Q: The target is a transposase zinc-ribbon domain-containing protein from Bacteroidota, and the binder is an 80-residue minibinder.

Target: MDEIFKIFKDIDLEAIRGMFPREEDCLKFLAQQKWKDGFVCRKCGHRNYCEGRMPSSRRCTRCKHEESAKAHTIFHHCRLPLPEAFALASVICRNPGISSYELARNLNLRQMTCWKLRKKIEECQQLLEKTEL

Starting binder: QEEMKNYSKEELKKMIKALAYQLFQIKIVEKGIGEKPDPEEAKNVKKNFKEAKKQAKKKGVTKEEIKEMAGSYYDFAVNQ

Structure prediction before any mutation:
């Protein structure tokens, strides 16, 4: 997660929109970041996988447990299309102190949607801060 | 089961980093989404993390080597 936040902080919104124009592009990125140190099945610890049913998902070849690319990320259960969620996350990471009202206005989103994602990002950053950066 | 005994030092270090990250992700889901994580999943991830550390230690991997590679996720995981 901290590497994802660094990318969102270092790259401006226009570049993010260009890099992640489609849901599949976002899912591929999330999968690459989540499993960059290799796949470990959350259920049985097995290291080998095959493609799951959804784009960029992985299925354990031992116990058949399947994990989506979005699972266990700040985008888990996010109802926004992922390209818009990435754009929102980028603005939040680049502007720490921005209000949910300002986010909603700038991105033409509902304020509650912006508040929820900002809260997830803040909780994640607090967890990382407690373990010393 | 006994799969981890056969992994190299370098593979075990990668596994520890991935498992520490999984423990961190479980906390994010709990705090950020307000969803209680699957207790069996959390138990299994903790078990896998402890076993990977045990096997890595047997093969001479130091705590410092793991911490250097896994960074803040390792510190988080040990305190869970």
């Amino acid at each position: 997660m901290d590497e994802i936040f660094k990318i969102f902080k270092d790259i401006d919104l226009e570049a993010i929109r260009g890099m992640f124009p489609r849901e599949e592009d976002c899912l591929k990125f999330l999968a690459q970041q989540k499993w960059k140190d290799g796949f470990v099945c959350r259920k049985c610890g097995h290291r080998n996988y095959c493609e799951g049913r959804m784009p960029s998902s992985r299925r354990c070849t031992r116990c058949k447990h399947e994990e989506s690319a979005k699972a266990h990320t700040i985008f888990h259960h996010c109802r926004l299309p992922l390209p818009e969620a990435f754009a929102l996350a980028s603005v939040i990471c680049r502007n720490p102190g921005i209000s949910s009202y300002e986010l909603a206005r700038n991105l033409n989103l509902r304020q509650m949607t912006c508040w929820k994602l900002r809260k997830k990002i803040e909780e994640c950053q607090q967890l990382l801060e407690k373990t010393e950066l | 089961q006994e799969e981890m005994k056969n992994y190299s030092k370098e593979e075990l270090k990668k596994m520890i980093k991935a498992l520490a990250y999984q423990l961190f992700q479980i906390k994010i889901v709990e705090k950020g989404i307000g969803e209680k994580p699957d207790p069996e999943e959390a138990k299994n991830v903790k078990k896998n993390f402890k076993e990977a550390k045990k096997q890595a230690k047997k093969k001479g991997v130091t705590k410092e080597e793991i911490k250097e590679m896994a960074g803040s996720y390792y510190d988080f995981a040990v305190n869970q």

Every structure and outcome here is computed: a structure prediction model's interface score, not a laboratory measurement, decides how each variant compares with its parent.

Trial 1 is A18Q, in the binder's helix 2. In the parent, which is the starting design, the small A18 only grazes the target's D37, G38 and V40. I only have budget for variants that improve binding. Does A18→Q qualify?

A: It doesn't; predicted binding is flat, so the starting design stays the parent. Q18 makes a side-chain H-bond to the backbone of the target's K34 and rests against V40. The likely reading is that one extra polar contact adds little here.

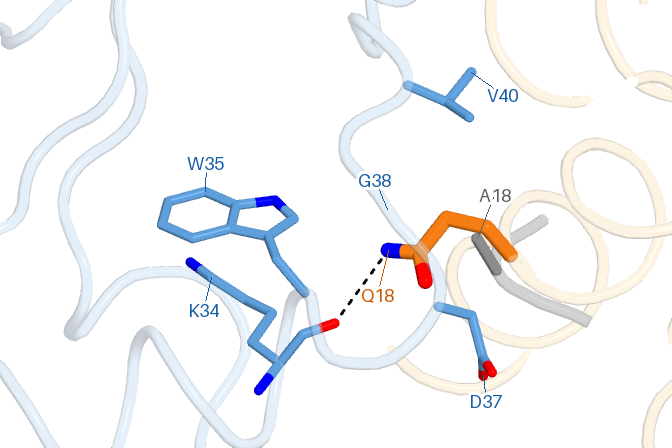
Close-up of A18→Q, with the old side chain in gray, the new one in orange and target residues K34, W35, D37, G38 and V40 in blue. Here and below, any dashes link polar atoms that lie close in one sampled model; some don't hold up in repeat predictions, and the text doesn't count them.

Q: Trial 2 makes two substitutions in helix 5, Y73→H/F76→Y. In the parent, Y73 H-bonds to the target's D2 and to the backbone of M1 and D2, and also packs against D2 and L128. F76 sits against T131. Would the pair make the binder better?

A: Probably not; it looks unchanged in the prediction, and the parent stays. H73 gives up those H-bonds and only brushes L128, while Y76 now packs against both L127 and T131. The gain at 76 may offset the loss at 73, but the two were never separated.

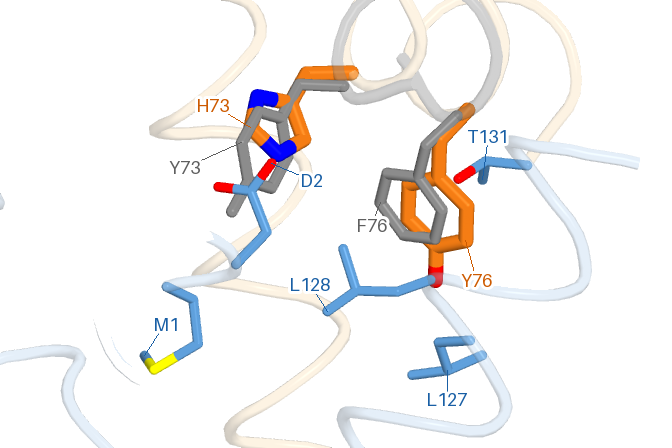
Close-up of Y73→H/F76→Y with target residues M1, D2, L127, L128 and T131.

Q: Trial 3 is L19→F, in helix 2. The parent's L19 packs against the target's V40. Does the larger, aromatic side chain compromise recognition of the target?

A: Yes, recognition is predicted to be compromised, and the parent is kept. F19 still covers V40 and adds G45, but the binder's I33, further along the helix, loses its contact with the target's H76. A plausible reason is that the bulkier ring fits less well, even though it touches more locally.

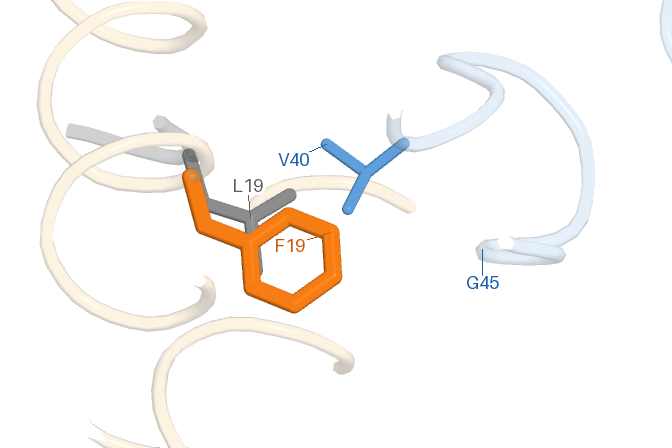
Close-up of L19→F with target residues V40 and G45.

Q: Trial 4 is F24→M, also in helix 2. F24 lies on a greasy patch of the target, packing against C124, L127 and L128. Is this something I'd regret ordering, binding-wise?

A: Not really; predicted binding is unchanged, and the parent stays. M24 keeps only L128 of the three, and the binder's Y73 loses its own contact with L128, while E3 gains one with H46. Methionine is also hydrophobic, which may be why the swap is tolerated.

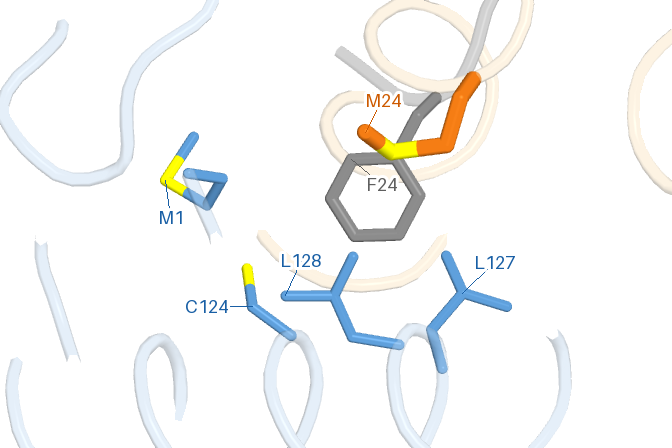
Close-up of F24→M with target residues M1, C124, L127 and L128.

Q: Trial 5 returns to position 18 with A18→P. As before, the parent's alanine hardly reaches D37, G38 and V40. I can still only pay for improvements. Does this one qualify?

A: It qualifies; predicted binding goes up, and the design carrying P18 becomes the parent. P18 packs against the target's D37 and V40. Elsewhere, the binder's N48 gains a side-chain H-bond to the backbone of R42, and Q25 gains one to the backbone of H72. Proline usually disfavors a helix interior, so this is a surprise; the added contacts fit the gain but don't fully explain it.

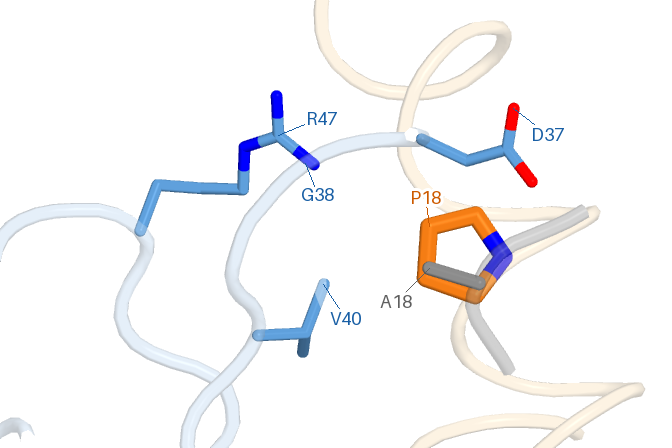
Close-up of A18→P with target residues D37, G38, V40 and R47.

Q: Trial 6 is E41→D, in helix 3. The parent's E41 forms a salt bridge with the target's R42, packs against it, and H-bonds to H72. Would a side chain one carbon shorter, with the same charge, make the binder better?

A: Probably not; it looks unchanged in the prediction, and the P18 design remains the parent. D41 comes near R42 and H72 but makes none of the specific contacts that E41 did. The retained negative charge near R42 may be enough to hold the level.

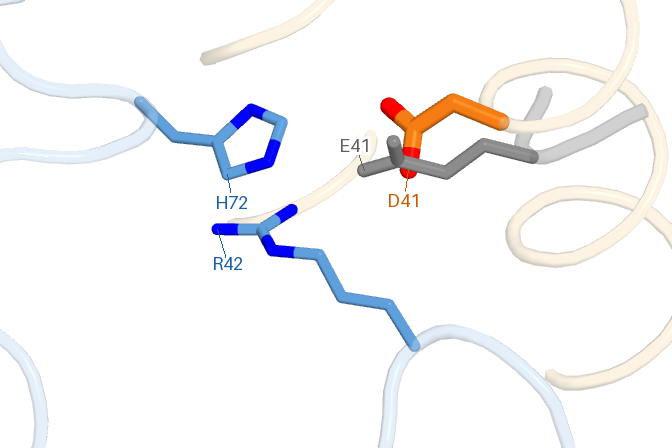
Close-up of E41→D with target residues R42 and H72.

Q: Trial 7 is Q22→S, in helix 2. The parent's Q22 uses its side chain to H-bond to the backbone of the target's V40, and it packs against R42. Does serine compromise recognition?

A: Yes, recognition is predicted to be badly compromised, so the parent stays. S22 H-bonds to R42 but no longer reaches the V40 backbone, and the binder's N48 loses its H-bond to the backbone of R42. Serine is polar but short, so lost reach is the likely problem.

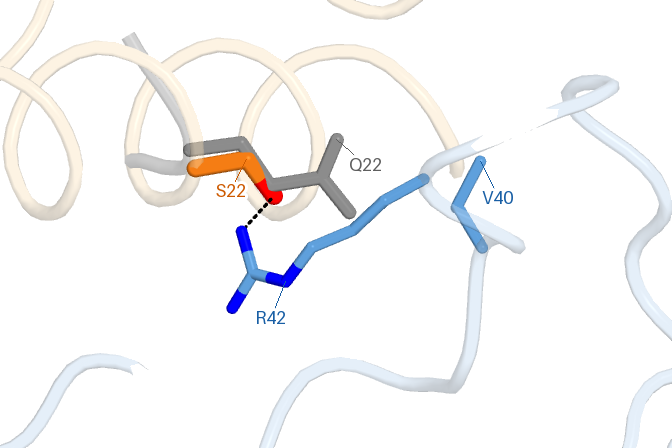
Close-up of Q22→S with target residues V40 and R42.

Q: Trial 8 is P18→Y. In the parent, P18 packs against the target's D37 and V40. Would I regret ordering the tyrosine?

A: Probably; predicted binding gets much worse, and P18 is retained. Y18 actually gathers contacts: an H-bond to W35, and packing against W35, F39 and V40. But the binder's E3 loses its packing on R62, N48 its H-bond to the R42 backbone, and F76 its contact with L127. Tyrosine's bulk may disturb the fit around it, a cost that the local contacts don't show.

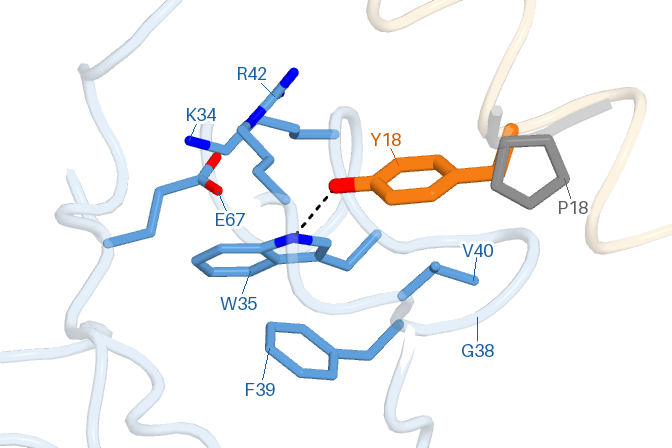
Close-up of P18→Y with target residues K34, W35, G38, F39, V40, R42 and E67.

Q: Trial 9 changes two isoleucines in helix 2 together, I28→M/I33→M. In the parent, I28 packs against the target's C124 and I33 against K120. Does the pair qualify for an improvements-only budget?

A: It qualifies; predicted binding goes up, and the design with P18, M28 and M33 becomes the parent. M28 now reaches M1, C124 and L127, and M33 reaches T73, I74 and C124. Long, flexible, hydrophobic side chains plausibly suit this surface, though the trial can't say which methionine matters more.

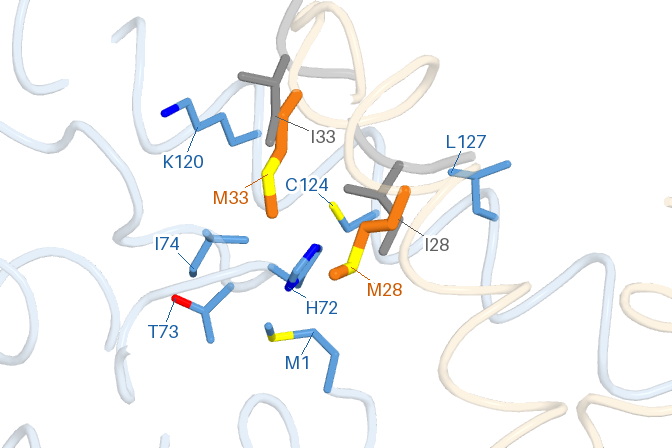
Close-up of I28→M/I33→M with target residues M1, H72, T73, I74, K120, C124 and L127.

Q: Trial 10 is Q22→L/G32→I, both in helix 2. The parent's Q22 holds the V40 backbone by an H-bond and packs against R42; G32 just skims K119, K120, E123 and C124. Would these two make the binder better?

A: Probably not; it looks worse in the prediction, and the parent stays. L22 packs against V40 and R42 but cannot make the side-chain H-bond, while I32 packs against K120, E123 and C124. The binder's E3 also loses H46, and Y7 loses R47. The missing H-bond is a likely contributor, but I32's share is unknown.

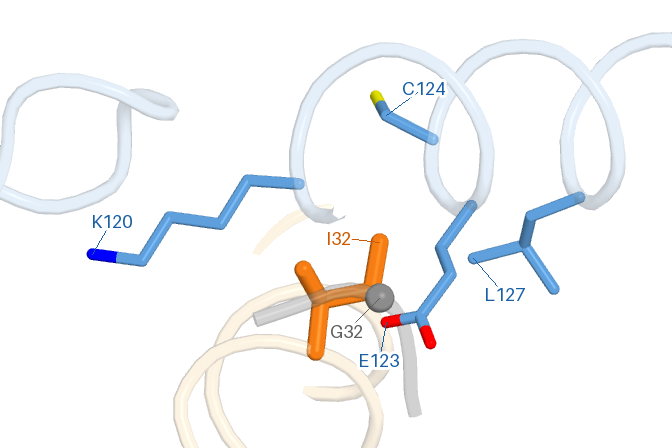
Close-up of G32→I with target residues K120, E123, C124 and L127.

Q: Trial 11 is M15→R/L19→W, in the first half of helix 2. The parent's M15 packs against the target's V40 and R47, and L19 against V40. Does this combination compromise recognition?

A: Yes, recognition is predicted to be severely compromised, and the parent is kept. R15 H-bonds to the backbone of G45 but puts its positive charge near R47, which is also positive. W19 covers V40 and G45. The binder's E3 loses H46 and Y7 loses R47. Charge repulsion at 15 is a reasonable suspect, with the bulk of W19 another; the trial can't divide the blame.

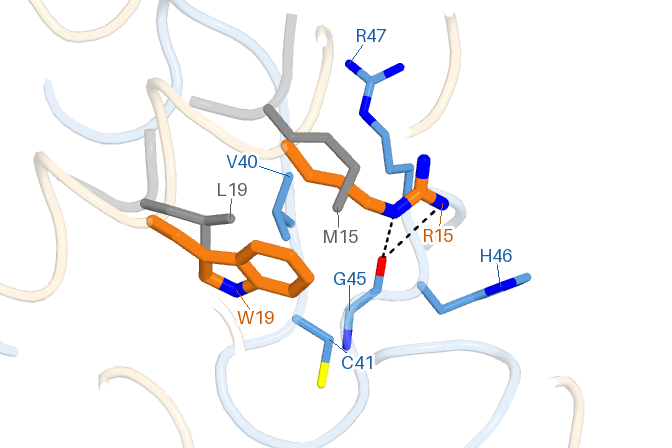
Close-up of M15→R/L19→W with target residues V40, C41, G45, H46 and R47.

Q: Trial 12 is F24→L. In the current parent, F24 packs against the target's L127, L128 and T131. Is this one I'd regret ordering?

A: No, it is predicted to improve binding, and L24 joins P18, M28 and M33 in the new parent. L24 packs against L128 and L133, and the binder's Y73 also gains L133. A smaller hydrophobic side chain may let the two share that end of the target better.

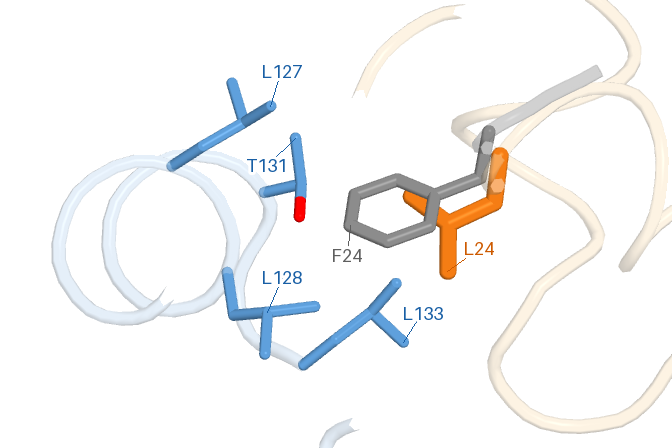
Close-up of F24→L with target residues L127, L128, T131 and L133.

Q: Trial 13 is Q22→M/M28→I. The parent's Q22 has its H-bond to the V40 backbone and its packing on R42; M28 packs against M1, C124, L127 and L128. Does this pair qualify?

A: It doesn't; predicted binding drops sharply, and the parent stays. I28 touches the same four target residues as M28 did. M22 packs against V40 and R42 without the H-bond, and the binder's N48 loses its H-bond to the R42 backbone. That points toward position 22, but the pair doesn't prove it.

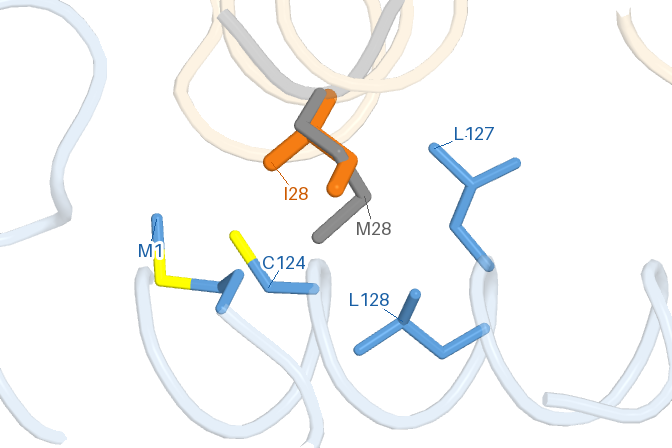
Close-up of M28→I with target residues M1, C124, L127 and L128.

Q: Trial 14 is Q22→A on its own, against the same parent glutamine and its contacts with V40 and R42. Would it make the binder better?

A: Probably not; it looks far worse in the prediction, and Q22 is kept. A22 hardly meets R42 and has no side-chain H-bond to offer V40. N48's H-bond to the R42 backbone goes too. Alanine is simply too small and nonpolar to replace what glutamine does.

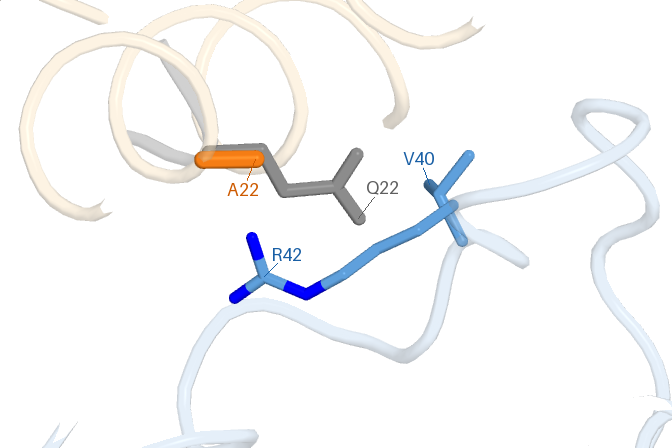
Close-up of Q22→A with target residues V40 and R42.

Q: Trial 15 is P18→Y/M33→Y. The parent's P18 packs against the target's D37 and V40, and M33 against T73, I74, K120 and C124. Do two tyrosines compromise recognition?

A: Yes, predicted recognition is heavily compromised, and the parent stays. Y18 H-bonds to W35 and the K34 backbone and packs against W35, F39 and V40. Y33 H-bonds to the backbone of T73 and I74 but loses C124. The binder's E11 loses its salt bridge with R47. Y18 also did badly alone, so its bulk is a likely part of the problem; Y33's effect is unresolved.

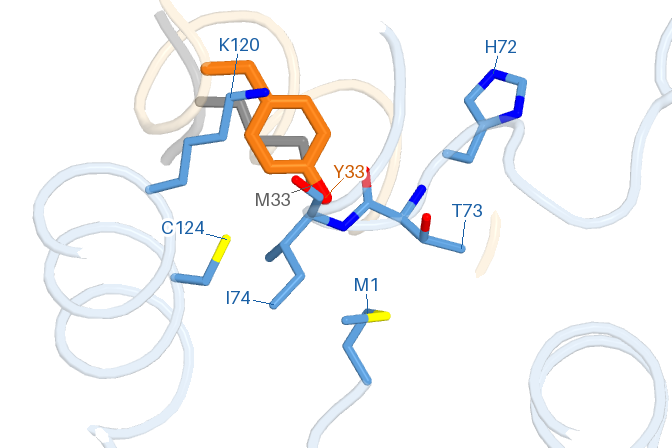
Close-up of M33→Y with target residues M1, H72, T73, I74, K120 and C124.

Q: Trial 16 is Q22→D. The parent's glutamine still H-bonds to the V40 backbone and packs against R42. Is a shorter, negatively charged side chain next to R42 something I'd regret ordering?

A: Probably; predicted binding gets much worse, and the parent stays. The model doesn't place this variant reliably, so there are no new contacts to interpret. Aspartate's shorter reach may cost the V40 H-bond, whatever its charge offers R42.

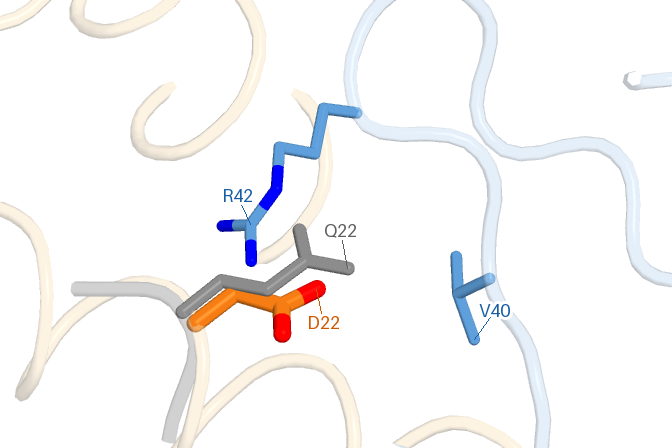
Q22→D laid onto the earlier design's pose, with target residues V40 and R42.

Q: Trial 17 is Q22→K, replacing the same glutamine and its V40 and R42 contacts with a long, positively charged side chain. Does it qualify?

A: It doesn't; predicted binding falls a long way, and the parent is unchanged. Again the model gives no dependable placement, so the contacts can't explain the result. Lysine's positive charge near the target's R42 is a plausible drawback.

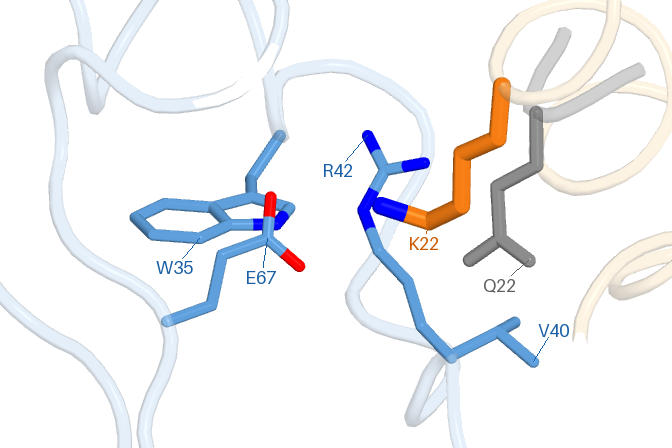
Close-up of Q22→K with target residues W35, V40, R42 and E67.

Q: So which design finishes as the best?

A: The parent from trial 12, which carries A18→P, I28→M, I33→M and F24→L. It is predicted to be far better than the starting design.

Final binder: QEEMKNYSKEELKKMIKPLAYQLLQIKMVEKGMGEKPDPEEAKNVKKNFKEAKKQAKKKGVTKEEIKEMAGSYYDFAVNQ

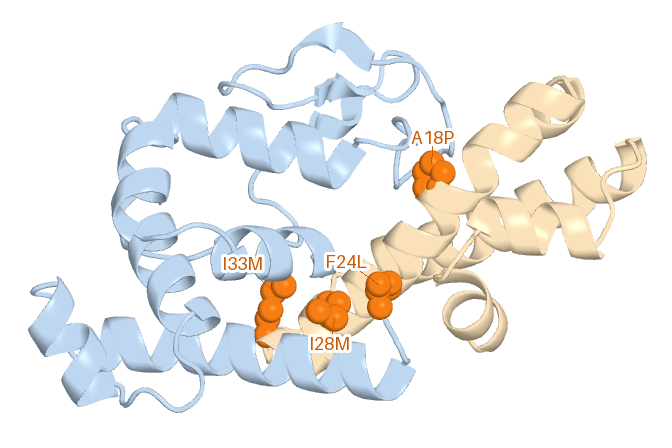
The whole final complex, target in pale blue and binder in pale orange, with the side chains that differ from the start as orange spheres.

Q: What does this target want from a binder?

A: The predictions favor a helix 2 that does most of the work. Position 22 is the clearest case: keep glutamine, which H-bonds to the V40 backbone and packs against R42. Serine, alanine, aspartate and lysine each look far worse alone, and leucine and methionine fail in pairs.

Position 18 favors compact proline; glutamine merely matches alanine, and tyrosine does badly. Position 19 favors leucine against V40, since phenylalanine looks worse. Keep M15 too, though arginine there was tried only alongside W19.

Toward the target's C-terminal helices, the predictions favor flexible or modest hydrophobics: leucine at 24, and methionines at 28 and 33, whose separate contributions remain unknown.

Around this core, the target's basic residues meet acidic partners: E3 with R62, E11 with R47, and E41 with R42. The first two were never varied, and aspartate at 41 held level, so that exact salt bridge may not be essential. Avoid adding positive charge near R42 or R47, and don't assume that more contacts mean better predicted binding: tyrosine at 18 gained several and still looked far worse.